Scientist: The target is a DUF6415 family natural product biosynthesis protein from an unclassified Streptomyces: MNVTPQPGHQRQQSSETAPLDTALMADTVKRALRALDCVPVPRPDTVQTLTSLLKGHIALLLSELRPVLDTMDRGSLEWGRAKVQYNNARALLDSDQTRGLSSAVARLADLARTCNNLMNDHFTVTD

The starting antibody Fv, numbered sequentially along each chain, is: VH: QVQLQESGAELVRPGASVKLSCKASGYTFNDSFTNWVKQRPGQGLEWIGNIDTEDGSTNYNQKFKDKATLTVDKSSNTAYIQLSSPTSEDSAVYYCTRSRQLSVYWGQGTTLTVSA VL: DIQLTQSPALMSASPGEKVTMTCSASSSVDYIYWYQQKPRSSPKPWIYLVNHLNSGVPARFSGSGSGTSYSLTISSMEAEDAATYYCQQKNQAPVTFGGGTKLELK

Folding the sequences together gives this model.
């Protein structure tokens, strides 16, 4: 067996979708949550950058989750929880930009939390 | 819920170094920072500094740079503040605080009395 | 260092009265945090990021402001609201607090 990982030999080949870089997503979540607790607090451009990255991550996670939801037992508790989670994340993505920096920081926290929960609940349990 | 338990009240003589502790318990995420705050009667609240619990790096208020040393023991989830050469000016309540996703938690405070 | 000046240092209000206290910064800040402290207790986080209430804080509390001028408002005073309130900035190290506003029940 060739032990050298190959270009394009992402774990996603054993799944039905394009590879998700969950390590990158986890790093973005960590950076966002630590920035919220730093002194000094994050600058507006840092908030905007992390917000844009998390929105992209969540959009990718939702695009991968949607076909999974379509195959689940719609009577199950698991489907119900996942569907609510999907809808809430979609609503967060679709909301307007916030009205000020304090609201933007609060939204960043919601995005980081949502991204983390989607990853941990649906995508990081392998093996 | 996160709880911060600080060490008990201390009575020390001037010059006798003292070390106060702050242990986190309960539901904790890996906080990035533990902050220390001093409150003297009638003088309000002063930030001493913080320590990154992940890598041990510190950020001090310049006023306390030569007075306080912050450390952390990750295995016991305990943060420490050591006060060098205490004087009566160091008599105060010392609080530890930690943050988690914009929530801030405060310990109950440790009263330090430096008596002649 | 960014100095925070709270006014008034001491005030009284009867039950039902609207209470407003202020926090002025020596230079512009993006965020103000508020803490409530009662005697023999640690400060409690009260309002974060200018205008967001911490968990358990009654809806009668609100925060507002921008730049160098911030306020905490109680729409209708209740006896349990008697406490000292501190503002805090984390915009620039060192973190600084205001001197406090002591609110007493009249």
């Amino acid at each position: 067996m060739n032990v050298t990982p190959q270009p394009g030999h992402q774990r996603q080949q054993s799944s039905e979708t394009a590879p998700l870089d969950t390590a990158l997503m986890a790093d973005t979540v960590k950076r966002a949550l630590r920035a919220l607790d730093c002194v000094p607090v994050p600058r507006p451009d840092t908030v905007q950058t992390l917000t844009s990255l998390l929105k992209g991550h969540i959009a990718l996670l939702l695009s991968e989750l949607r076909p999974v939801l379509d195959t689940m037992d719609r009577g199950s508790l698991e489907w119900g929880r996942a569907k609510v989670q999907y809808n809430n994340a979609r609503a967060l993505l679709d909301s307007d930009q916030t009205r000020g920096l304090s609201s933007a920081v609060a939204r960043l926290a919601d995005l980081a939390r949502t991204c983390n929960n989607l990853m941990n609940d649906h995508f990081t349990v392998t093996d | 819920q996160v709880q911060l338990q600080e060490s008990g009240a201390e009575l020390v003589r001037p010059g006798a170094s003292v070390k106060l502790s702050c242990k986190a318990s309960g539901y904790t995420f890996n906080d990035s920072f533990t902050n220390w705050v001093k409150q003297r009667p009638g003088q309000g609240l002063e930030w001493i500094g913080n320590i990154d619990t992940e890598d041990g790096s510190t950020n001090y208020n310049q006023k306390f740079k030569d007075k306080a040393t912050l450390t952390v023991d990750k295995s016991s989830n305990t943060a420490y503040i050591q006060l060098s050469s205490p004087t009566s000016e160091d008599s105060a309540v010392y609080y530890c605080t930690r943050s988690r996703q914009l929530s801030v938690y405060w310990g109950q405070g440790t009263t330090l009395t430096v008596s002649a | 260092d960014i100095q925070l000046t709270q006014s008034p240092a001491l005030m009284s209000a009867s039950p039902g009265e609207k209470v407003t206290m202020t926090c002025s910064a020596s230079s512009s800040v993006d965020y103000i945090y508020w803490y409530q402290q009662k005697p023999r207790s640690s400060p409690k986080p009260w309002i974060y990021l200018v205008n967001h209430l911490n968990s358990g804080v009654p809806a009668r509390f609100s925060g507002s402001g921008s730049g160098t001028s911030y306020s905490l408002t109680i729409s209708s005073m209740e006896a349990e609201d008697a406490a000292t309130y501190y503002c805090q900035q984390k915009n620039q190290a060192p973190v600084t607090f205001g001197g406090g506003t002591k609110l007493e029940l009249k």

Colleague: All structures and effects of sequence changes here are computed predictions, not measurements.

Scientist: With H: and L: marking the heavy and light chains, and target residues unprefixed, would binding be better or worse after L:Tyr31Val?

Colleague: Better, by prediction, so this becomes the baseline. In CDR-L1, tyrosine lies against Val41, Leu101, Ser102 and Val105, while valine keeps only Ser102. The contacts don't explain the gain.

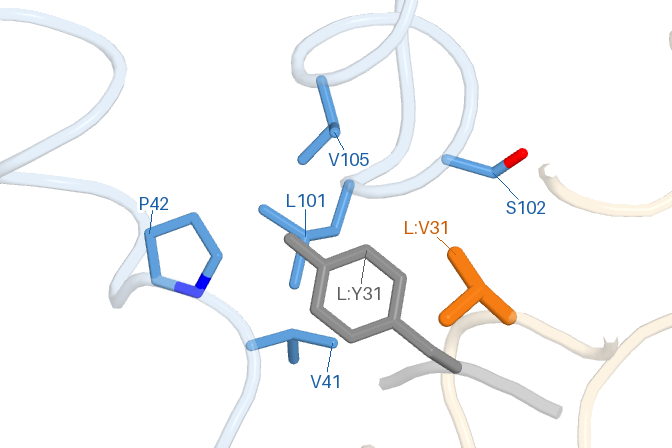
L:Tyr31Val near Val41, Leu101, Ser102 and Val105, with the old side chain gray, the new orange and target residues blue. In every panel, a dashed line is a polar contact in that particular model; the text counts only contacts that most of the models share.

Scientist: True or false: H:Ser99Val + H:Gln101Ile + H:Leu102Asp + L:Leu49Ile changes binding very little.

Colleague: False; predicted binding deteriorates. H:Leu102 in CDR-H3 rests on Leu36 and Ala109, whereas aspartate only grazes Arg113. A charge probably suits that nonpolar patch poorly, though the swap isn't isolated.

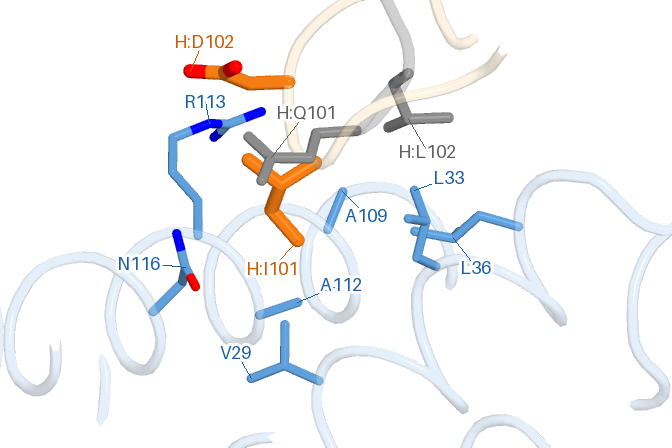
H:Gln101Ile + H:Leu102Asp near Leu33, Leu36, Ala109 and Arg113.

Scientist: Does the H:Ser99Val + H:Gln101Asn + L:Asp30Tyr variant bind less or more avidly than the baseline?

Colleague: Less avidly, as modelled. The tyrosine adds contact with Val41, but H:Asn101 trades Leu33 and Arg113 for a hydrogen bond to Asn116, possibly a poor exchange.

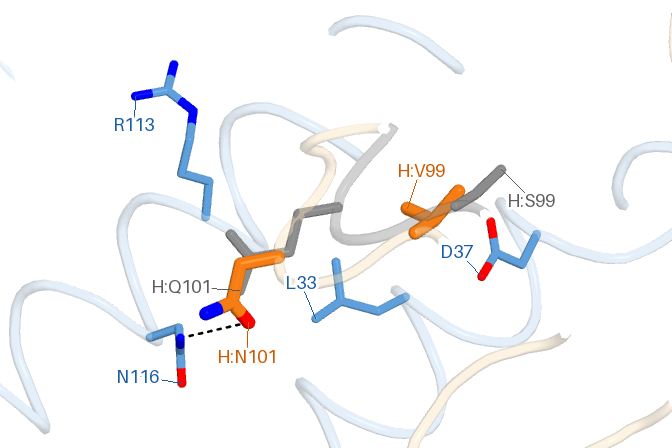
H:Gln101Asn + H:Ser99Val near Leu33, Asp37, Arg113 and Asn116.

Scientist: Better or worse after H:Ser32Ala + L:Asp30Asn + L:His52Pro?

Colleague: Worse, the prediction says. L:Asn30 keeps Leu101, but H:Ala32 in CDR-H1 loosens contact with Arg34, and L:Pro52 loses a faint touch on Ala106. Proline might also strain CDR-L2.

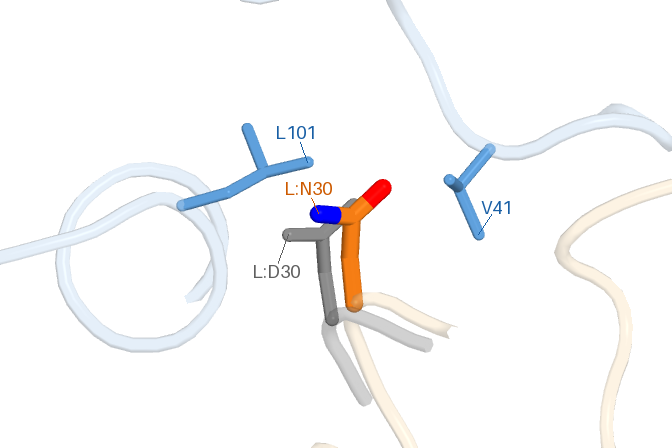
L:Asp30Asn near Val41 and Leu101.

Scientist: True or false: H:Asp52Leu + H:Ser99Tyr + L:Leu49Tyr makes little difference.

Colleague: False; computed binding deteriorates sharply. In CDR-H2, leucine still touches Arg34 but cannot replace aspartate's salt bridge. Both tyrosines reach the target, yet the H:Gln101 backbone hydrogen bond to Arg113 disappears.

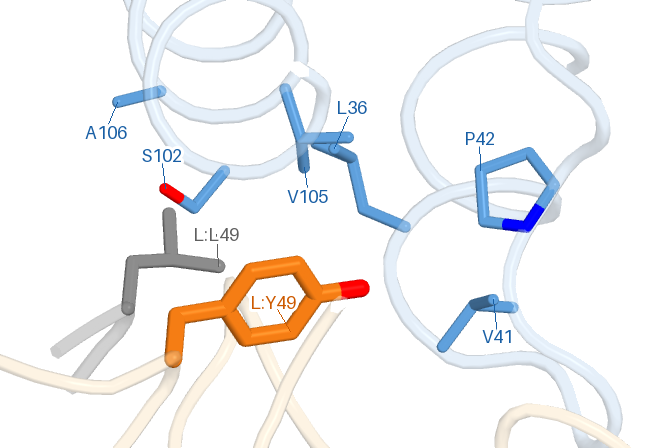
L:Leu49Tyr near Ser102, Val105 and Ala106.

Scientist: Does H:Asp52Gly alone bind less or more avidly?

Colleague: Less avidly, by prediction. Glycine makes no lasting contact, and Arg34 loses its salt bridges to both H:Asp52 and H:Glu54. The aspartate may hold the arginine where both acids can reach it.

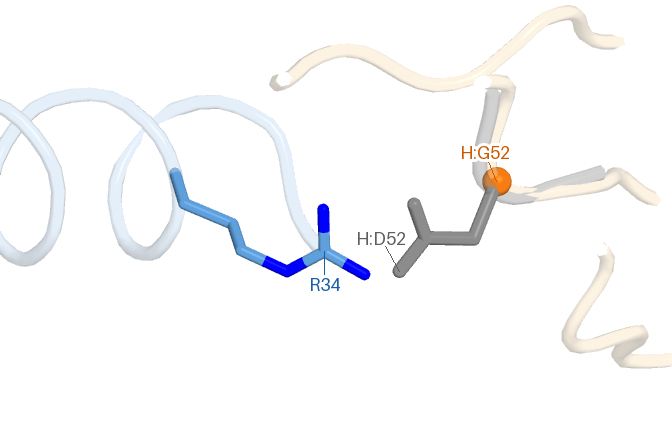
H:Asp52Gly near Arg34.

Scientist: Would binding be better or worse after H:Gln101Asn + H:Ser103Asp + L:Asp30Tyr + L:His52Lys?

Colleague: Better, as modelled, and all four enter the baseline. Two previously near-idle positions form salt bridges: H:Asp103 with Arg113, and L:Lys52 with Asp110. H:Asn101 keeps the backbone bond to Arg113, while L:Tyr30 adds Val41 and a backbone bond to Ser102. The asparagine and tyrosine also appear in an earlier losing variant, so the new charge pairs are plausible, unproven contributors.

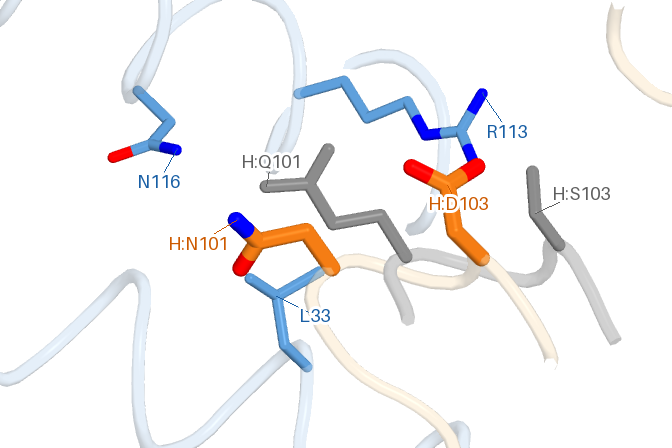
H:Gln101Asn + H:Ser103Asp near Leu33, Arg113 and Asn116.

Scientist: True or false: H:Asn101Ser + L:Val50Leu + L:Asn91Ser leaves binding much the same.

Colleague: False; it is expected to weaken. H:Ser101 loses Leu33, L:Ser91 in CDR-L3 retains only a trace of the Val41 contact, and L:Leu50 no longer brushes Ser102. The serines may be too short.

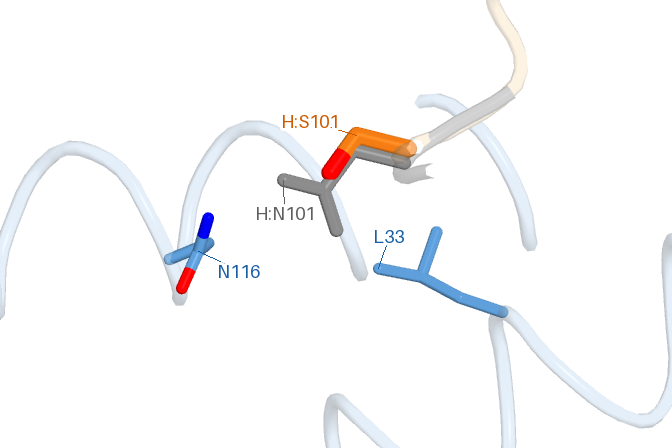
H:Asn101Ser near Leu33 and Asn116.

Scientist: Does H:Asp31Ser + H:Ser99Tyr + L:Tyr48Phe + L:Lys90Leu bind less or more avidly?

Colleague: Less avidly, in the prediction. Asp37 loses its hydrogen bond with H:Ser99 and salt bridge with L:Lys90. Arg113 loses bonds to the framework's L:Tyr48, to H:Asn101 and to H:Asp103, and Arg34 loses its bond to the H:Asp31 backbone. New contacts elsewhere apparently don't compensate for this polar network.

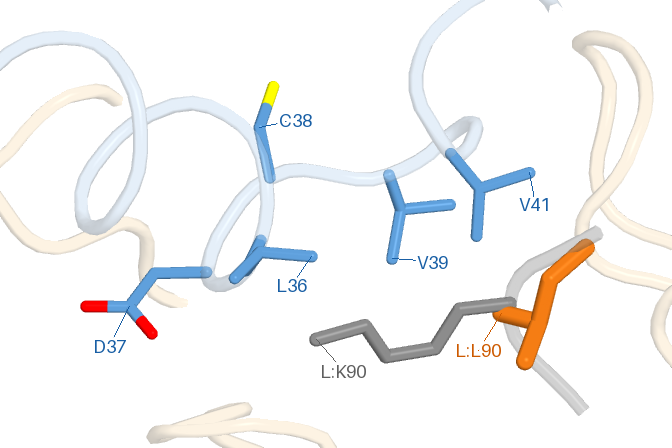
L:Lys90Leu near Asp37, Val39 and Val41.

Scientist: Better or worse after H:Phe33Lys + H:Asp52Trp + H:Asn101His?

Colleague: Far worse, as computed. Histidine preserves asparagine's contacts, but lysine gives up the ring's packing against Asp37 and Cys38, and tryptophan abandons Arg34. H:Asp31 picks up a salt bridge to that arginine, seemingly an insufficient substitute.

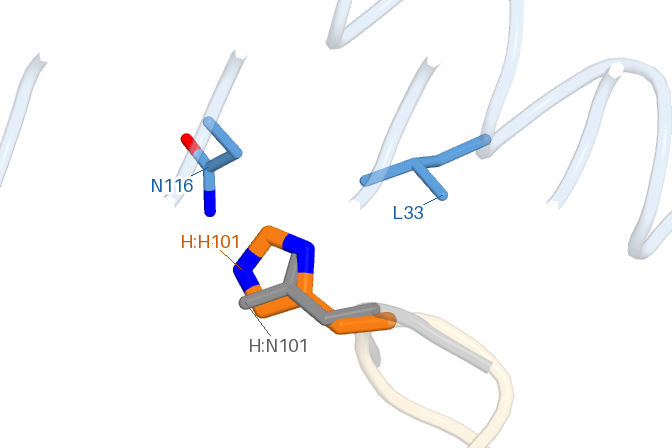
H:Asn101His near Leu33 and Asn116.

Scientist: True or false: H:Ser99Phe + H:Asn101Asp + H:Leu102Lys + L:Val50Thr hardly affects binding.

Colleague: False; predicted binding falls steeply. Leucine's contacts with Leu33, Leu36 and Ala109 vanish, and lysine puts a positive charge beside Arg113. H:Phe99 also forfeits the hydrogen bond to Asp37. These costs probably outweigh new salt bridges from H:Asp101 to Arg113 and H:Arg100 to Asp37.

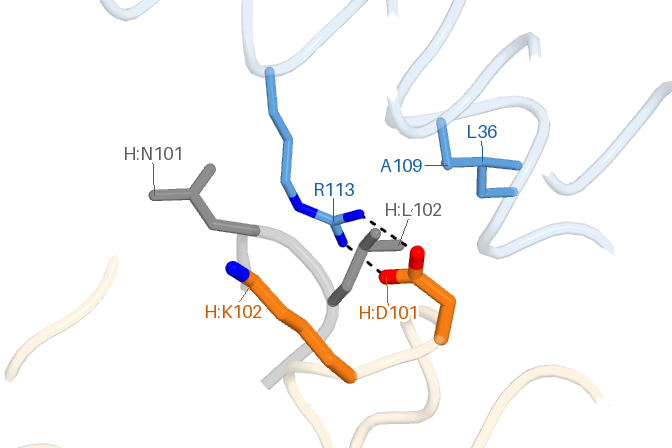
H:Leu102Lys + H:Asn101Asp near Leu36, Ala109 and Arg113, with the old binder overlaid on the new pose.

Scientist: Does H:Ser32Ala + H:Gly56Asp + H:Ser99Val bind less or more avidly?

Colleague: More avidly, by prediction, making it the baseline. H:Val99 leans on Asp37 instead of hydrogen bonding, and the H:Asn101 backbone switches from Arg113 to Asp37. H:Phe33 gains Arg34, and H:Asn59 bonds to the Val39 backbone. H:Ala32 only skims Arg34, and H:Asp56 has no stable contact. The benefit may be indirect, and both the alanine and the valine also occur in losing variants.

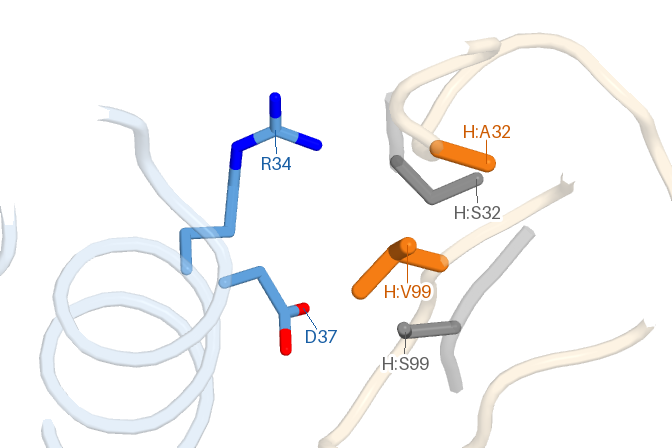
H:Ser99Val + H:Ser32Ala near Arg34 and Asp37.

Scientist: Better or worse after H:Ala32Gly + H:Val99Ile + H:Leu102Asn + L:Val31Ile?

Colleague: Much worse, as modelled. Both isoleucines keep the valines' contacts, but asparagine loses everything H:Leu102 holds: Leu33, Leu36, Ala109, Arg113 and a backbone bond to Asp37. Removing that hydrophobic anchor is the likeliest cause.

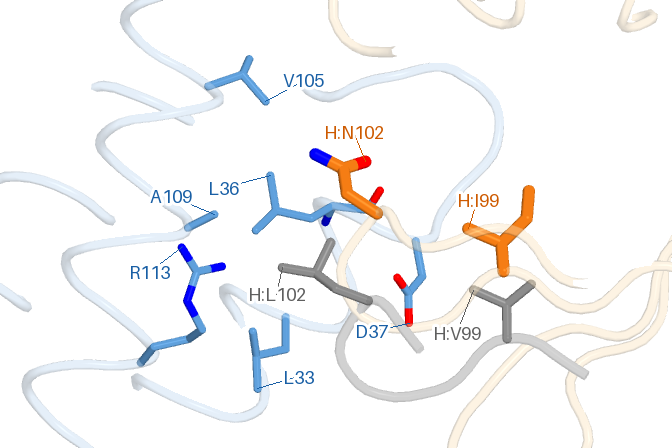
H:Leu102Asn + H:Val99Ile near Leu33, Leu36, Asp37 and Ala109.

Scientist: True or false: L:Asn51Ser changes binding very little.

Colleague: True, by prediction. Neither side chain at this CDR-L2 position engages the target, and the baseline stays.

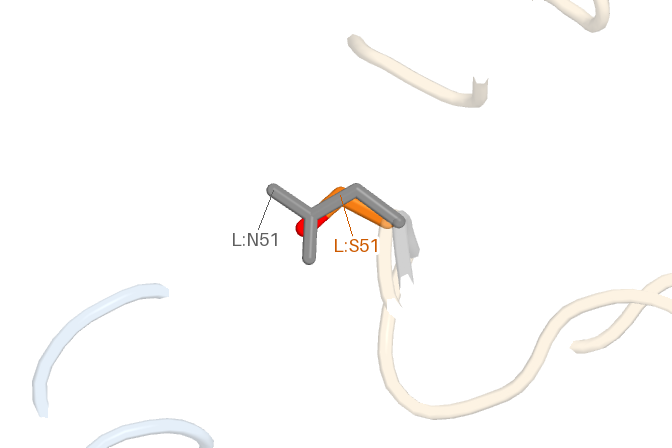
L:Asn51Ser, with no target residue close enough to draw.

Scientist: Does L:Ala93Val bind less or more avidly?

Colleague: About equally, as computed. In CDR-L3, valine firms up alanine's glancing contact with Val39 without evident benefit, so it isn't kept.

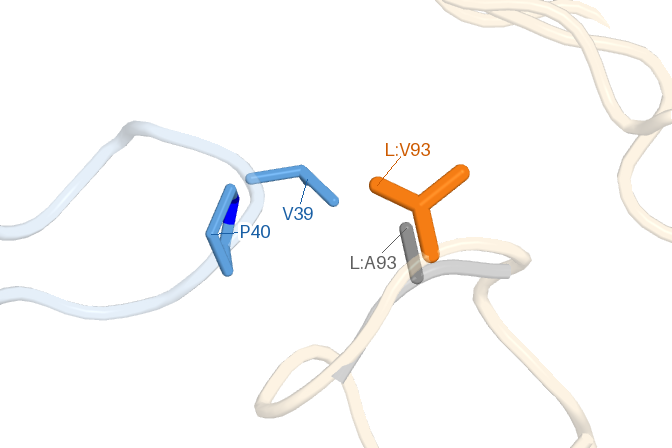
L:Ala93Val near Val39 and Pro40.

Scientist: Better or worse after H:Leu102Phe + L:Leu49Gln + L:Lys90Pro?

Colleague: Far worse, in the prediction. Phenylalanine meets Leu36 and Val105 but loses leucine's other partners. Proline retains Val41 but cannot supply lysine's hydrogen bonds to the backbone of Leu36, Asp37 and Cys38. Either loss could matter, while L:Gln49, like the leucine it replaces, makes only marginal contact.

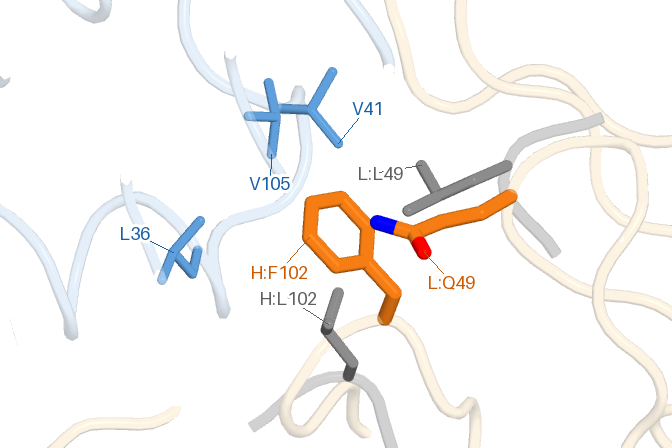
H:Leu102Phe + L:Leu49Gln near Leu36, Val41 and Val105, with the old binder overlaid on the new pose.

Scientist: True or false: H:Phe33Tyr + H:Val99Ile + H:Leu102Phe makes little difference.

Colleague: False; modelled binding deteriorates greatly. H:Ile99 keeps Asp37, but H:Tyr33 loses Arg34. H:Phe102 now lies against Leu33, Ala112 and Arg113, leaving Leu36 and Ala109. In both variants carrying it, this ring covers only part of leucine's site, suggesting that shape matters alongside hydrophobicity.

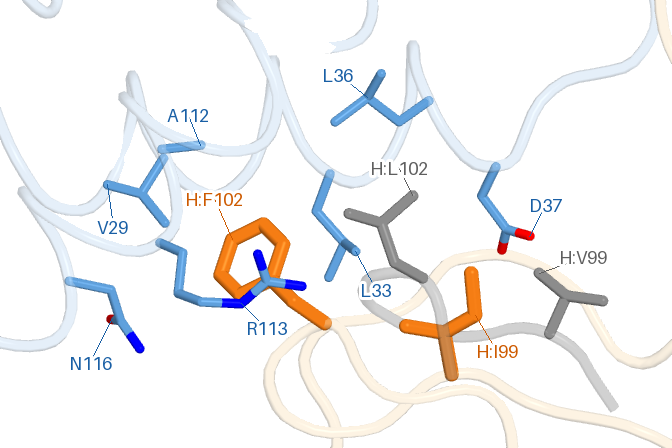
H:Leu102Phe + H:Val99Ile near Leu33, Asp37, Ala112 and Arg113.

Scientist: Which design is best overall?

Colleague: The one carrying H:Ser32Ala + H:Gly56Asp + H:Ser99Val + H:Gln101Asn + H:Ser103Asp + L:Asp30Tyr + L:Tyr31Val + L:His52Lys. Its interface is confidently modelled, and it is predicted to bind far better than the start: VH: QVQLQESGAELVRPGASVKLSCKASGYTFNDAFTNWVKQRPGQGLEWIGNIDTEDDSTNYNQKFKDKATLTVDKSSNTAYIQLSSPTSEDSAVYYCTRVRNLDVYWGQGTTLTVSA VL: DIQLTQSPALMSASPGEKVTMTCSASSSVYVIYWYQQKPRSSPKPWIYLVNKLNSGVPARFSGSGSGTSYSLTISSMEAEDAATYYCQQKNQAPVTFGGGTKLELK

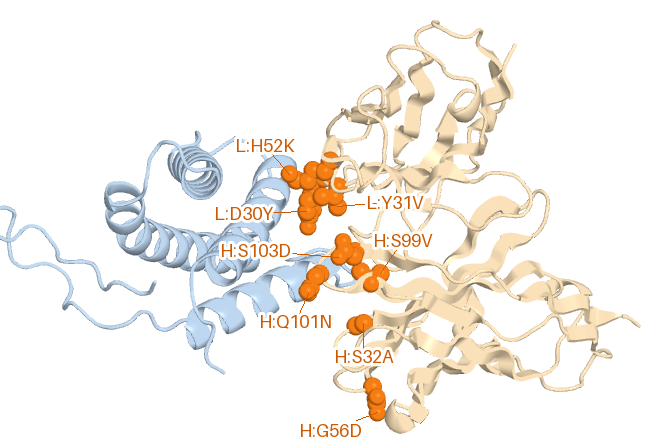
The final complex, with the target pale blue, the binder pale orange and changed side chains as orange spheres.

Scientist: What does this target want from a binder?

Colleague: The predictions favor a hydrophobic anchor surrounded by matched charges. H:Leu102 fits the helical patch of Leu33, Leu36 and Ala109. The acids H:Asp52 and H:Glu54 meet Arg34, H:Asp103 pairs with Arg113, and basic L:Lys52 pairs with Asp110.

They also favor hydrogen bond donors, L:Lys90 for the backbone around Asp37 and H:Asn59 for that of Val39, plus the L:Tyr48 hydroxyl beside Arg113. Packing comes from aromatic H:Phe33 and compact H:Val99 against Asp37, and from aromatic L:Tyr30 beside small L:Val31 against Val41 and Val105.

They disfavor removing the acid at H:Asp52. They also weigh against charged, polar or aromatic replacements for H:Leu102, anything bulkier than H:Val99, and nonpolar replacements for L:Lys90, though those lessons rest on combined swaps.